The target is a nuclear transport factor 2 family protein from Microbacterium.

Target sequence: MDEISRAANSAIEQLELELIVRDFITVLNEGSTRELHAFLADDIRYQPSAERTICGRSAVVSMIEDIKHTFEEWRTSMVSVAVTGDVVLAEQSLVLRLPGCRPHLVMGFASFRLESSRIAAWHQIHA

Starting minibinder: PPEWYRALARFLRRQGYPEDSPAFEALRRAAEEPDPDERERKMLRLVSAAWSGPPEELERRLRQ

Folding the sequences together gives this model.
């Protein structure tokens, strides 16, 4: 396989990883939490901050359910996305709104490591 | 109590905070804040801290 073919295969693989993460974010924003299970590895490690780790698919889905039941609006926009190896890096914008309150805009960054087309590690920072 | 209070109280319970913890004390103080703008800032600070930090660190920050 020549250099051009290897570059094309690498680009296709990176696009696939990016699309998986974008689909995951769409489900987070608009879908049922039941749909999230297919995106997550059984032993996923989720860091909603540098100081907090939630382990396991069921625990991550439960945390997301708690968030979605707390906020009337919780929507993440992917502003800029890059892929390096098996990691998808994203600059994000989050709109959140508590019941009876005005919306609040938060900037954030996330990394997603993919294994076998599932998210195995998810690190999040919000500003 | 207002809907935002019930929502945050439920969230804190689900995250494992005891009702007598500093996190719930901060929630109650936000509900008692008469200035709507300051109340909102307190609410958002609590959300950010509870979501972004470990439970022990949240309690420490809220006591300050």
């Amino acid at each position: 396989m020549d250099e051009i073919s290897r570059a094309a295969n690498s680009a296709i693989e990176q696009l696939e990883l990016e699309l998986i993460v974008r689909d995951f974010i769409t489900v987070l924003n608009e879908g049922s939490t039941r749909e999230l299970h297919a995106f997550l590895a059984d032993d996923i490690r989720y860091q909603p901050s540098a100081e907090r780790t939630i382990c396991g698919r069921s625990a991550v889905v439960s945390m997301i359910e708690d968030i979605k039941h707390t906020f009337e609006e919780w929507r993440t926009s992917m502003v800029s996305v890059a892929v390096t190896g098996d990691v998808v890096l994203a600059e994000q914008s989050l709109v959140l709104r508590l019941p009876g309150c005005r919306p609040h805009l938060v900037m954030g960054f996330a990394s997603f490591r993919l294994e076998s087309s599932r998210i195995a590690a998810w690190h999040q920072i919000h500003a | 109590p207002p809907e935002w209070y019930r929502a945050l109280a439920r969230f804190l319970r689900r995250q494992g905070y005891p009702e007598d913890s500093p996190a719930f004390e901060a929630l109650r103080r936000a509900a008692e804040e008469p200035d709507p703008d300051e109340r909102e800032r307190k609410m958002l600070r609590l959300v950010s801290a509870a979501w972004s930090g470990p439970p022990e660190e949240l309690e420490r920050r809220l006591r300050q």

All structures and binding effects described here are computed predictions, not measurements.

The binder's Phe11, in helix 1, rests against the target's Asp66 and Thr70, while its Leu44, in helix 3, meets target His104. Does Phe11Asp + Leu44Ala leave affinity intact? No, predicted affinity drops sharply, and the binder cannot be placed reliably on the target. Aspartate probably puts a negative charge beside Asp66, and alanine removes hydrophobic surface, but this design cannot separate the two effects. The starting design stays.

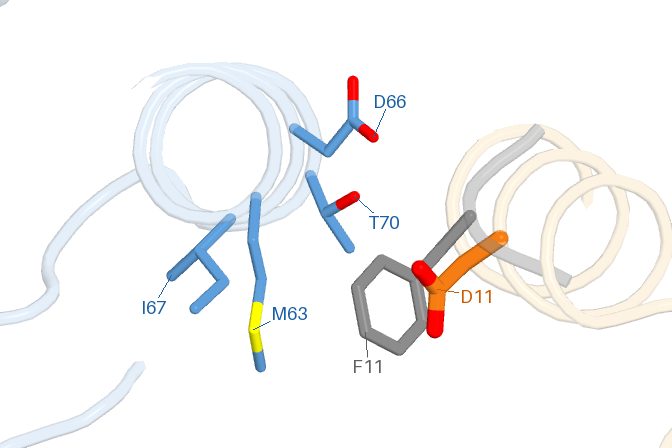
Phe11Asp, with the old side chain in gray, the new one in orange, and target Met63, Asp66, Ile67 and Thr70 in blue. In every panel, a dashed line is a polar contact in that particular model; only those that persist from model to model count as bonds in the text.

Glu3, early in the binder's first helix, lies against Pro99 in a target loop. Should Glu3Ala be avoided? No, it boosts predicted binding and is carried forward. Alanine keeps the proline contact, and elsewhere binder Trp51 gains one with target Ile67. A small, nonpolar, helix-friendly side chain may suit the proline ring better than a charged one.

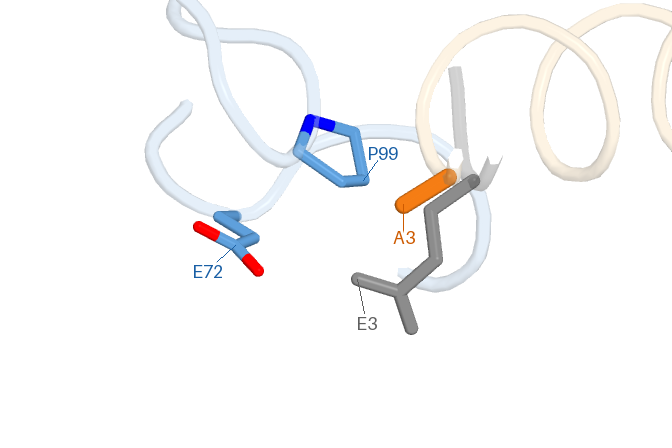
Glu3Ala beside target Glu72 and Pro99.

In helix 3, the binder's Glu40 forms a salt bridge with target Arg102 and a hydrogen bond with target His104. Does Glu40Gly make the binder–target association less stable? Yes, the modelled association weakens, so glutamate stays. Glycine only grazes His104, and a separate salt bridge from binder Arg60 to target Glu51 also disappears. Losing the polar side chain is a likely cause, and glycine may loosen the helix too.

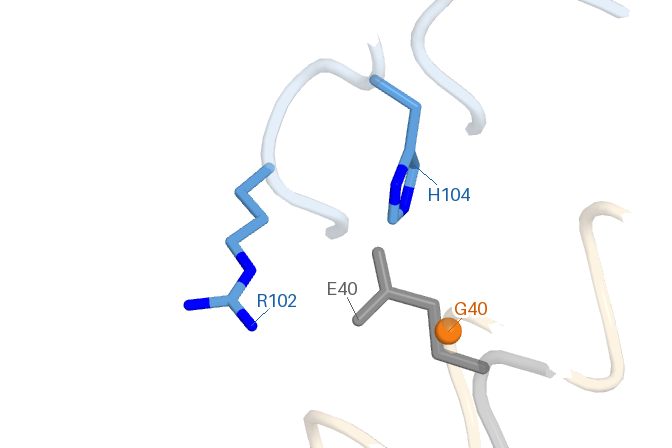
Glu40Gly with target Arg102 and His104.

Asparagine offers the same two target residues a shorter, uncharged polar group. Does Glu40Asn preserve the binder's affinity? No, predicted affinity falls, and the substitution is dropped. Asn40 still hydrogen-bonds to His104, but the bridge to Arg102 is gone, as are the links from binder Gln15 to target Asp66 and from binder Arg60 to target Glu51. One hydrogen bond apparently cannot replace glutamate's charge and reach.

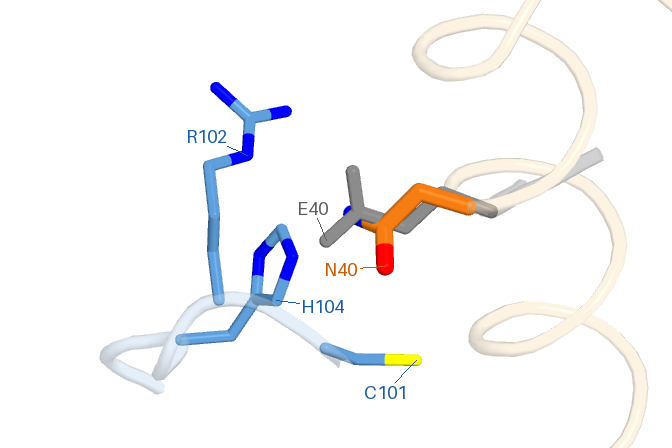
Glu40Asn with target Cys101, Arg102 and His104.

Back in helix 1, the binder's bulky Trp4 leans on target Cys101, and its backbone hydrogen-bonds to that of target Pro99. Should Trp4Ala be avoided? No, predicted binding improves, making this the best design so far. Ala4 only brushes the target's Leu98, Pro99 and Cys101, but binder Pro1 now meets target Gly100 and Cys101, and binder Phe11 reaches target Met63. Although some polar links are lost elsewhere, removing the large ring may let the helix settle more comfortably against the target.

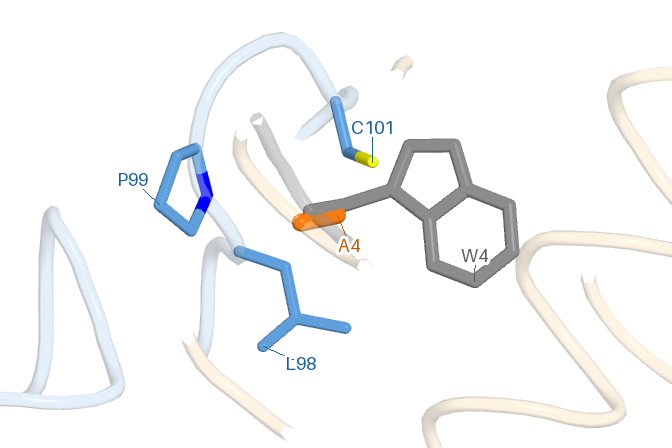
Trp4Ala next to target Leu98, Pro99 and Cys101.

In this design, binder Glu40 touches target Cys101 and hydrogen-bonds to target His104. Does Glu40Leu destabilize the association? Yes, the complex is predicted to be less stable, and Glu40 is retained. Leucine contacts the target's Cys101 and Arg102, but its side chain cannot form hydrogen bonds. Together with glycine and asparagine, it suggests that this spot favors a long, acidic hydrogen-bond acceptor.

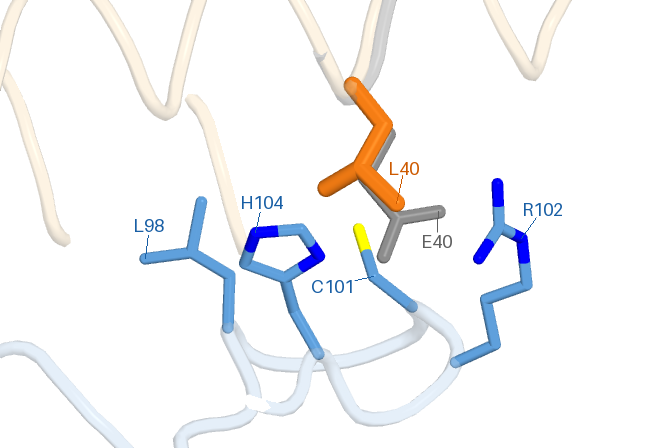
Glu40Leu among target Leu98, Cys101, Arg102 and His104.

Ala4Ser adds a hydroxyl where the binder skims the target's Leu98, Pro99 and Cys101. Does it leave affinity intact? Yes, predicted affinity is about the same, and the alanine version remains the best design so far. Serine makes the same light contacts, though binder Pro1 loses its hold on the loop. The position seems to tolerate a little polarity in a small side chain.

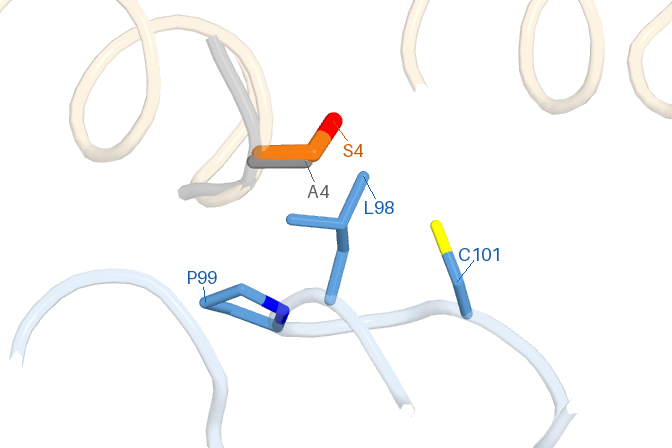
Ala4Ser beside target Leu98, Pro99 and Cys101.

Ala4Gly instead removes the binder's methyl group from beside that loop. Should it be avoided? Yes, predicted binding drops steeply, so alanine stays. Gly4 makes a backbone hydrogen bond with target Pro99, and binder Ala3 meets target Gly100, but the binder loses Pro1's loop contacts and Phe11's contact with target Met63. Since serine loses the Pro1 contacts without penalty, a likelier explanation is that flexible glycine unsettles helix 1.

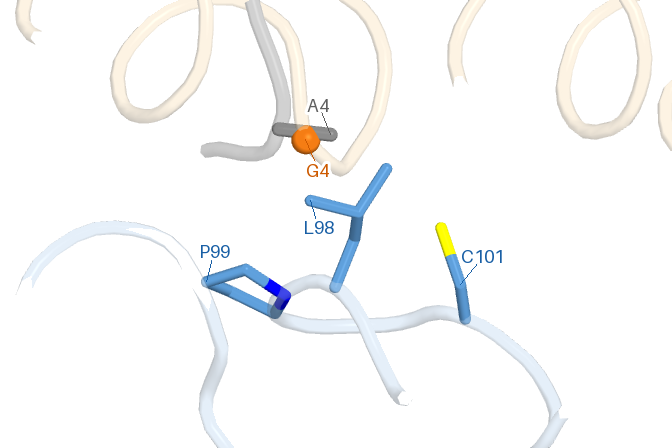
Ala4Gly with target Leu98, Pro99 and Cys101.

Pro54, in the binder loop after helix 3, sits against target Glu51. Does Pro54Asp make the association less stable? No, computed stability is about the same, and the substitution is not carried forward. Aspartate makes only glancing contact with the target's Glu51 and Arg52, suggesting that this position contributes little here.

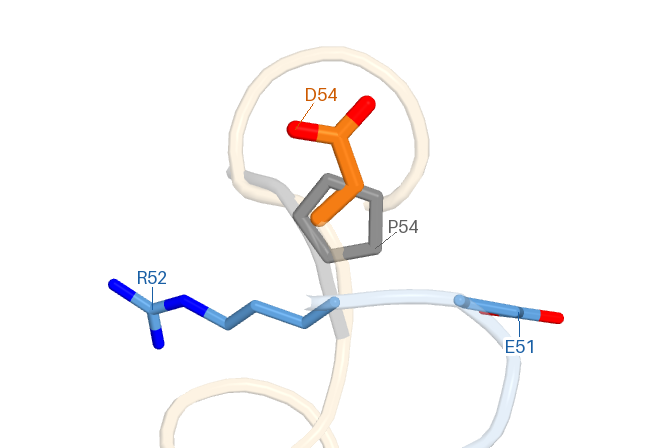
Pro54Asp near target Glu51 and Arg52.

In the binder's helix 3, Arg41 has no steady partner. Binder Trp51 has many: it touches the target's Met63, Ile67, Trp74 and His126, and hydrogen-bonds to target Tyr46 and, through the backbone, Arg52. Does Arg41Trp + Trp51Val leave affinity unchanged? No, predicted affinity actually increases, and both substitutions are kept.

Trp41 lies against target His104 and Val106, while Val51 fits against target Pro48 and Ile67 and keeps the backbone bond. Binder Leu44 also gains contacts with target Phe71 and Leu96. Helix 3 may now sit better on this hydrophobic surface, but neither substitution can take the credit alone.

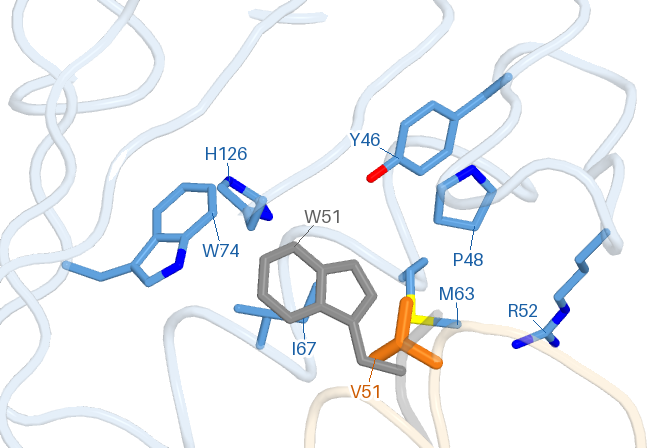
Trp51Val among target Tyr46, Pro48, Arg52, Met63, Ile67, Trp74 and His126.

The binder's Ala4 lightly touches the target loop around Pro99, and its Ser52, at the end of helix 3, has a backbone hydrogen bond to target Ser49. Should Ala4Gln + Ser52Gly be avoided? Yes, predicted binding is far weaker, with no dependable bound arrangement, and the pair is discarded. Glutamine may crowd the loop and glycine may fray the helix end, though this design alone cannot apportion the loss.

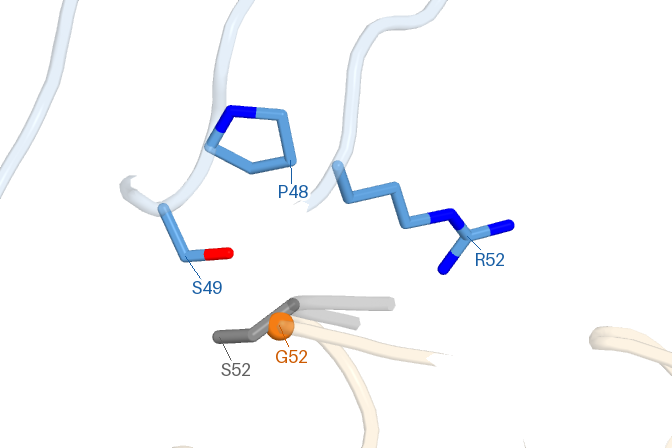
Ser52Gly with target Pro48, Ser49 and Arg52.

Binder Phe11 now lies across Asp66, Ile67 and Thr70 on a target helix. Does Phe11Asn make the association less stable? Yes, the predicted association is much less stable, and no convincing placement emerges. Phenylalanine stays. Asparagine is neutral, so charge repulsion is not needed for a loss here. What it shares with the earlier aspartate is the lack of a broad hydrophobic ring, which probably anchors helix 1.

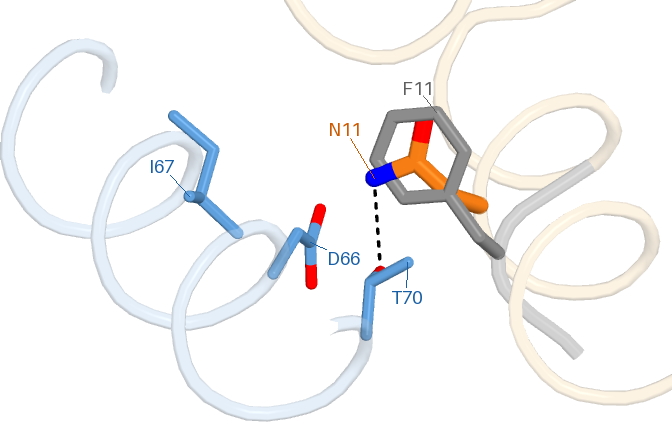
Phe11Asn facing target Asp66, Ile67 and Thr70.

The binder's Val51 nestles against target Pro48 and Ile67. Does affinity survive Val51Phe? No, predicted affinity falls a long way, and valine is retained. Phenylalanine keeps those contacts and adds target Met63, but other binder residues lose out: Phe11 leaves target Ile67, Trp41 leaves target Val106, and Glu40 loses a hydrogen bond to the backbone of target Arg102. The ring may shift the binder off its other contacts, which would also fit the earlier gain when tryptophan was replaced as part of a pair.

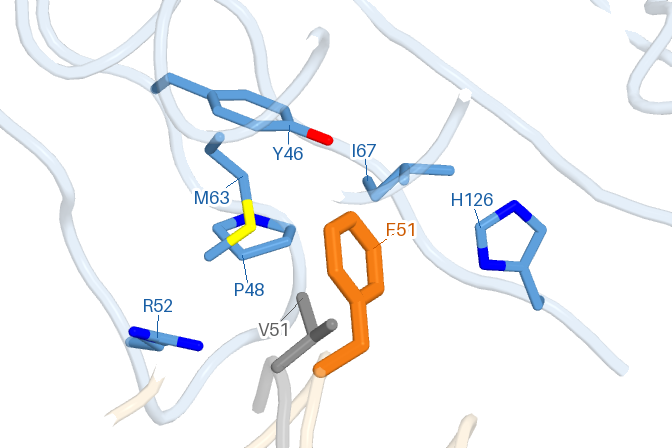
Val51Phe among target Tyr46, Pro48, Arg52, Met63, Ile67 and His126.

Binder Ser52 bonds to target Ser49 through the backbone. Should Ser52Gly be avoided on its own? Yes, predicted binding drops, so serine stays. The backbone bond survives, but binder Glu40 loses its bond to the backbone of target Arg102, and other polar contacts shuffle. A floppier helix end is a plausible cause. The loss is smaller than with Ala4Gln + Ser52Gly, implying that glutamine adds harm in that pair.

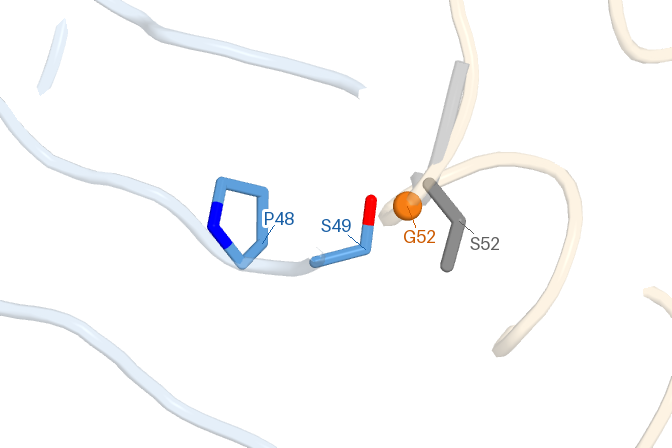
Ser52Gly beside target Pro48 and Ser49.

Next door, in the binder's loop, Gly53 scarcely reaches target Arg52. Does Gly53Leu weaken the association? No, the modelled association becomes more stable, and leucine is carried forward. It rests against target Glu51, while the binder's Ala50 gains a backbone hydrogen bond to target Arg52 and its Pro54 contacts that same arginine. Binder Phe11 regains target Met63, although Trp41 loses its contacts with target His104 and Val106. Leucine probably helps by adding packing surface and restraining the loop.

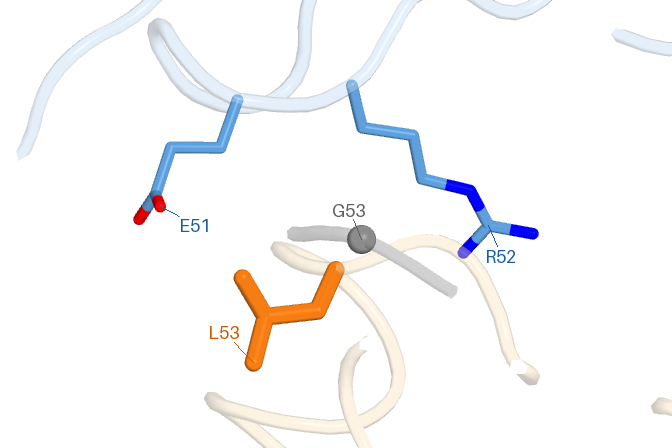
Gly53Leu with target Glu51 and Arg52.

Ser52Tyr places a large aromatic residue at the binder's backbone link to target Ser49. Does it leave affinity intact? Yes, predicted affinity is essentially unchanged, and the serine version is kept. Tyrosine preserves the link, lies against the target's Ser49 and His126, and hydrogen-bonds to the histidine. The contacts do not explain why these additions bring no gain.

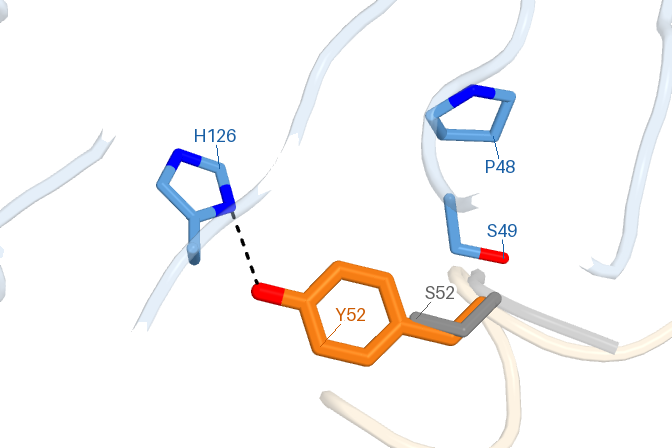
Ser52Tyr near target Pro48, Ser49 and His126.

The best design overall carries Glu3Ala + Trp4Ala + Arg41Trp + Trp51Val + Gly53Leu and is predicted to bind far better than the starting design.

Final sequence: PPAAYRALARFLRRQGYPEDSPAFEALRRAAEEPDPDEREWKMLRLVSAAVSLPPEELERRLRQ

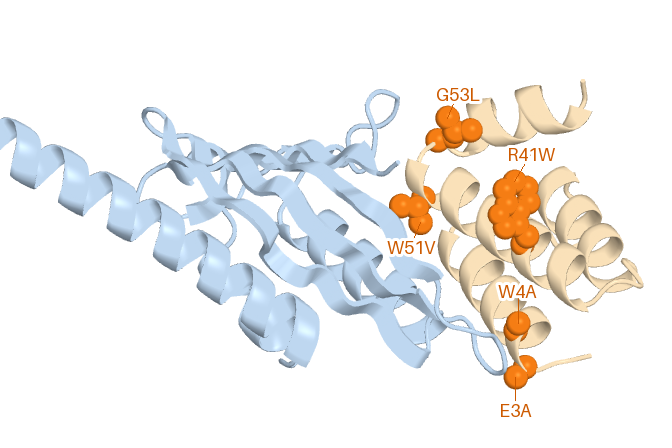
The whole final complex, with the target in pale blue, the binder in pale orange, and side chains that differ from the start as orange spheres.

For this target, the predictions favor a binder that presents two helices with hydrophobic centers and polar edges. On helix 1, they call for the ring of Phe11 against the target's Met63, Asp66, Ile67 and Thr70, with binder Arg14 and Gln15 supplying polar links to Asp66. Near target Pro99, small side chains do best: alanine at binder position 3, and alanine or serine at 4.

On helix 3, they favor glutamate at 40, facing target Arg102 and His104, and compact valine at 51, against target Pro48 and Ile67. Binder Leu44 covers the target's Phe71, Leu96 and Leu98, though it is never varied alone. The value of binder Trp41 is uncertain, since it arrives with Val51 and ends without a steady contact. Leucine is preferred to glycine at loop position 53, while 52 accepts serine or tyrosine and 54 accepts proline or aspartate.

The predictions argue against small polar residues at binder position 11, trading Glu40 for glycine, asparagine or leucine, large side chains at 4, phenylalanine at 51, and glycine at the helical positions 4 and 52.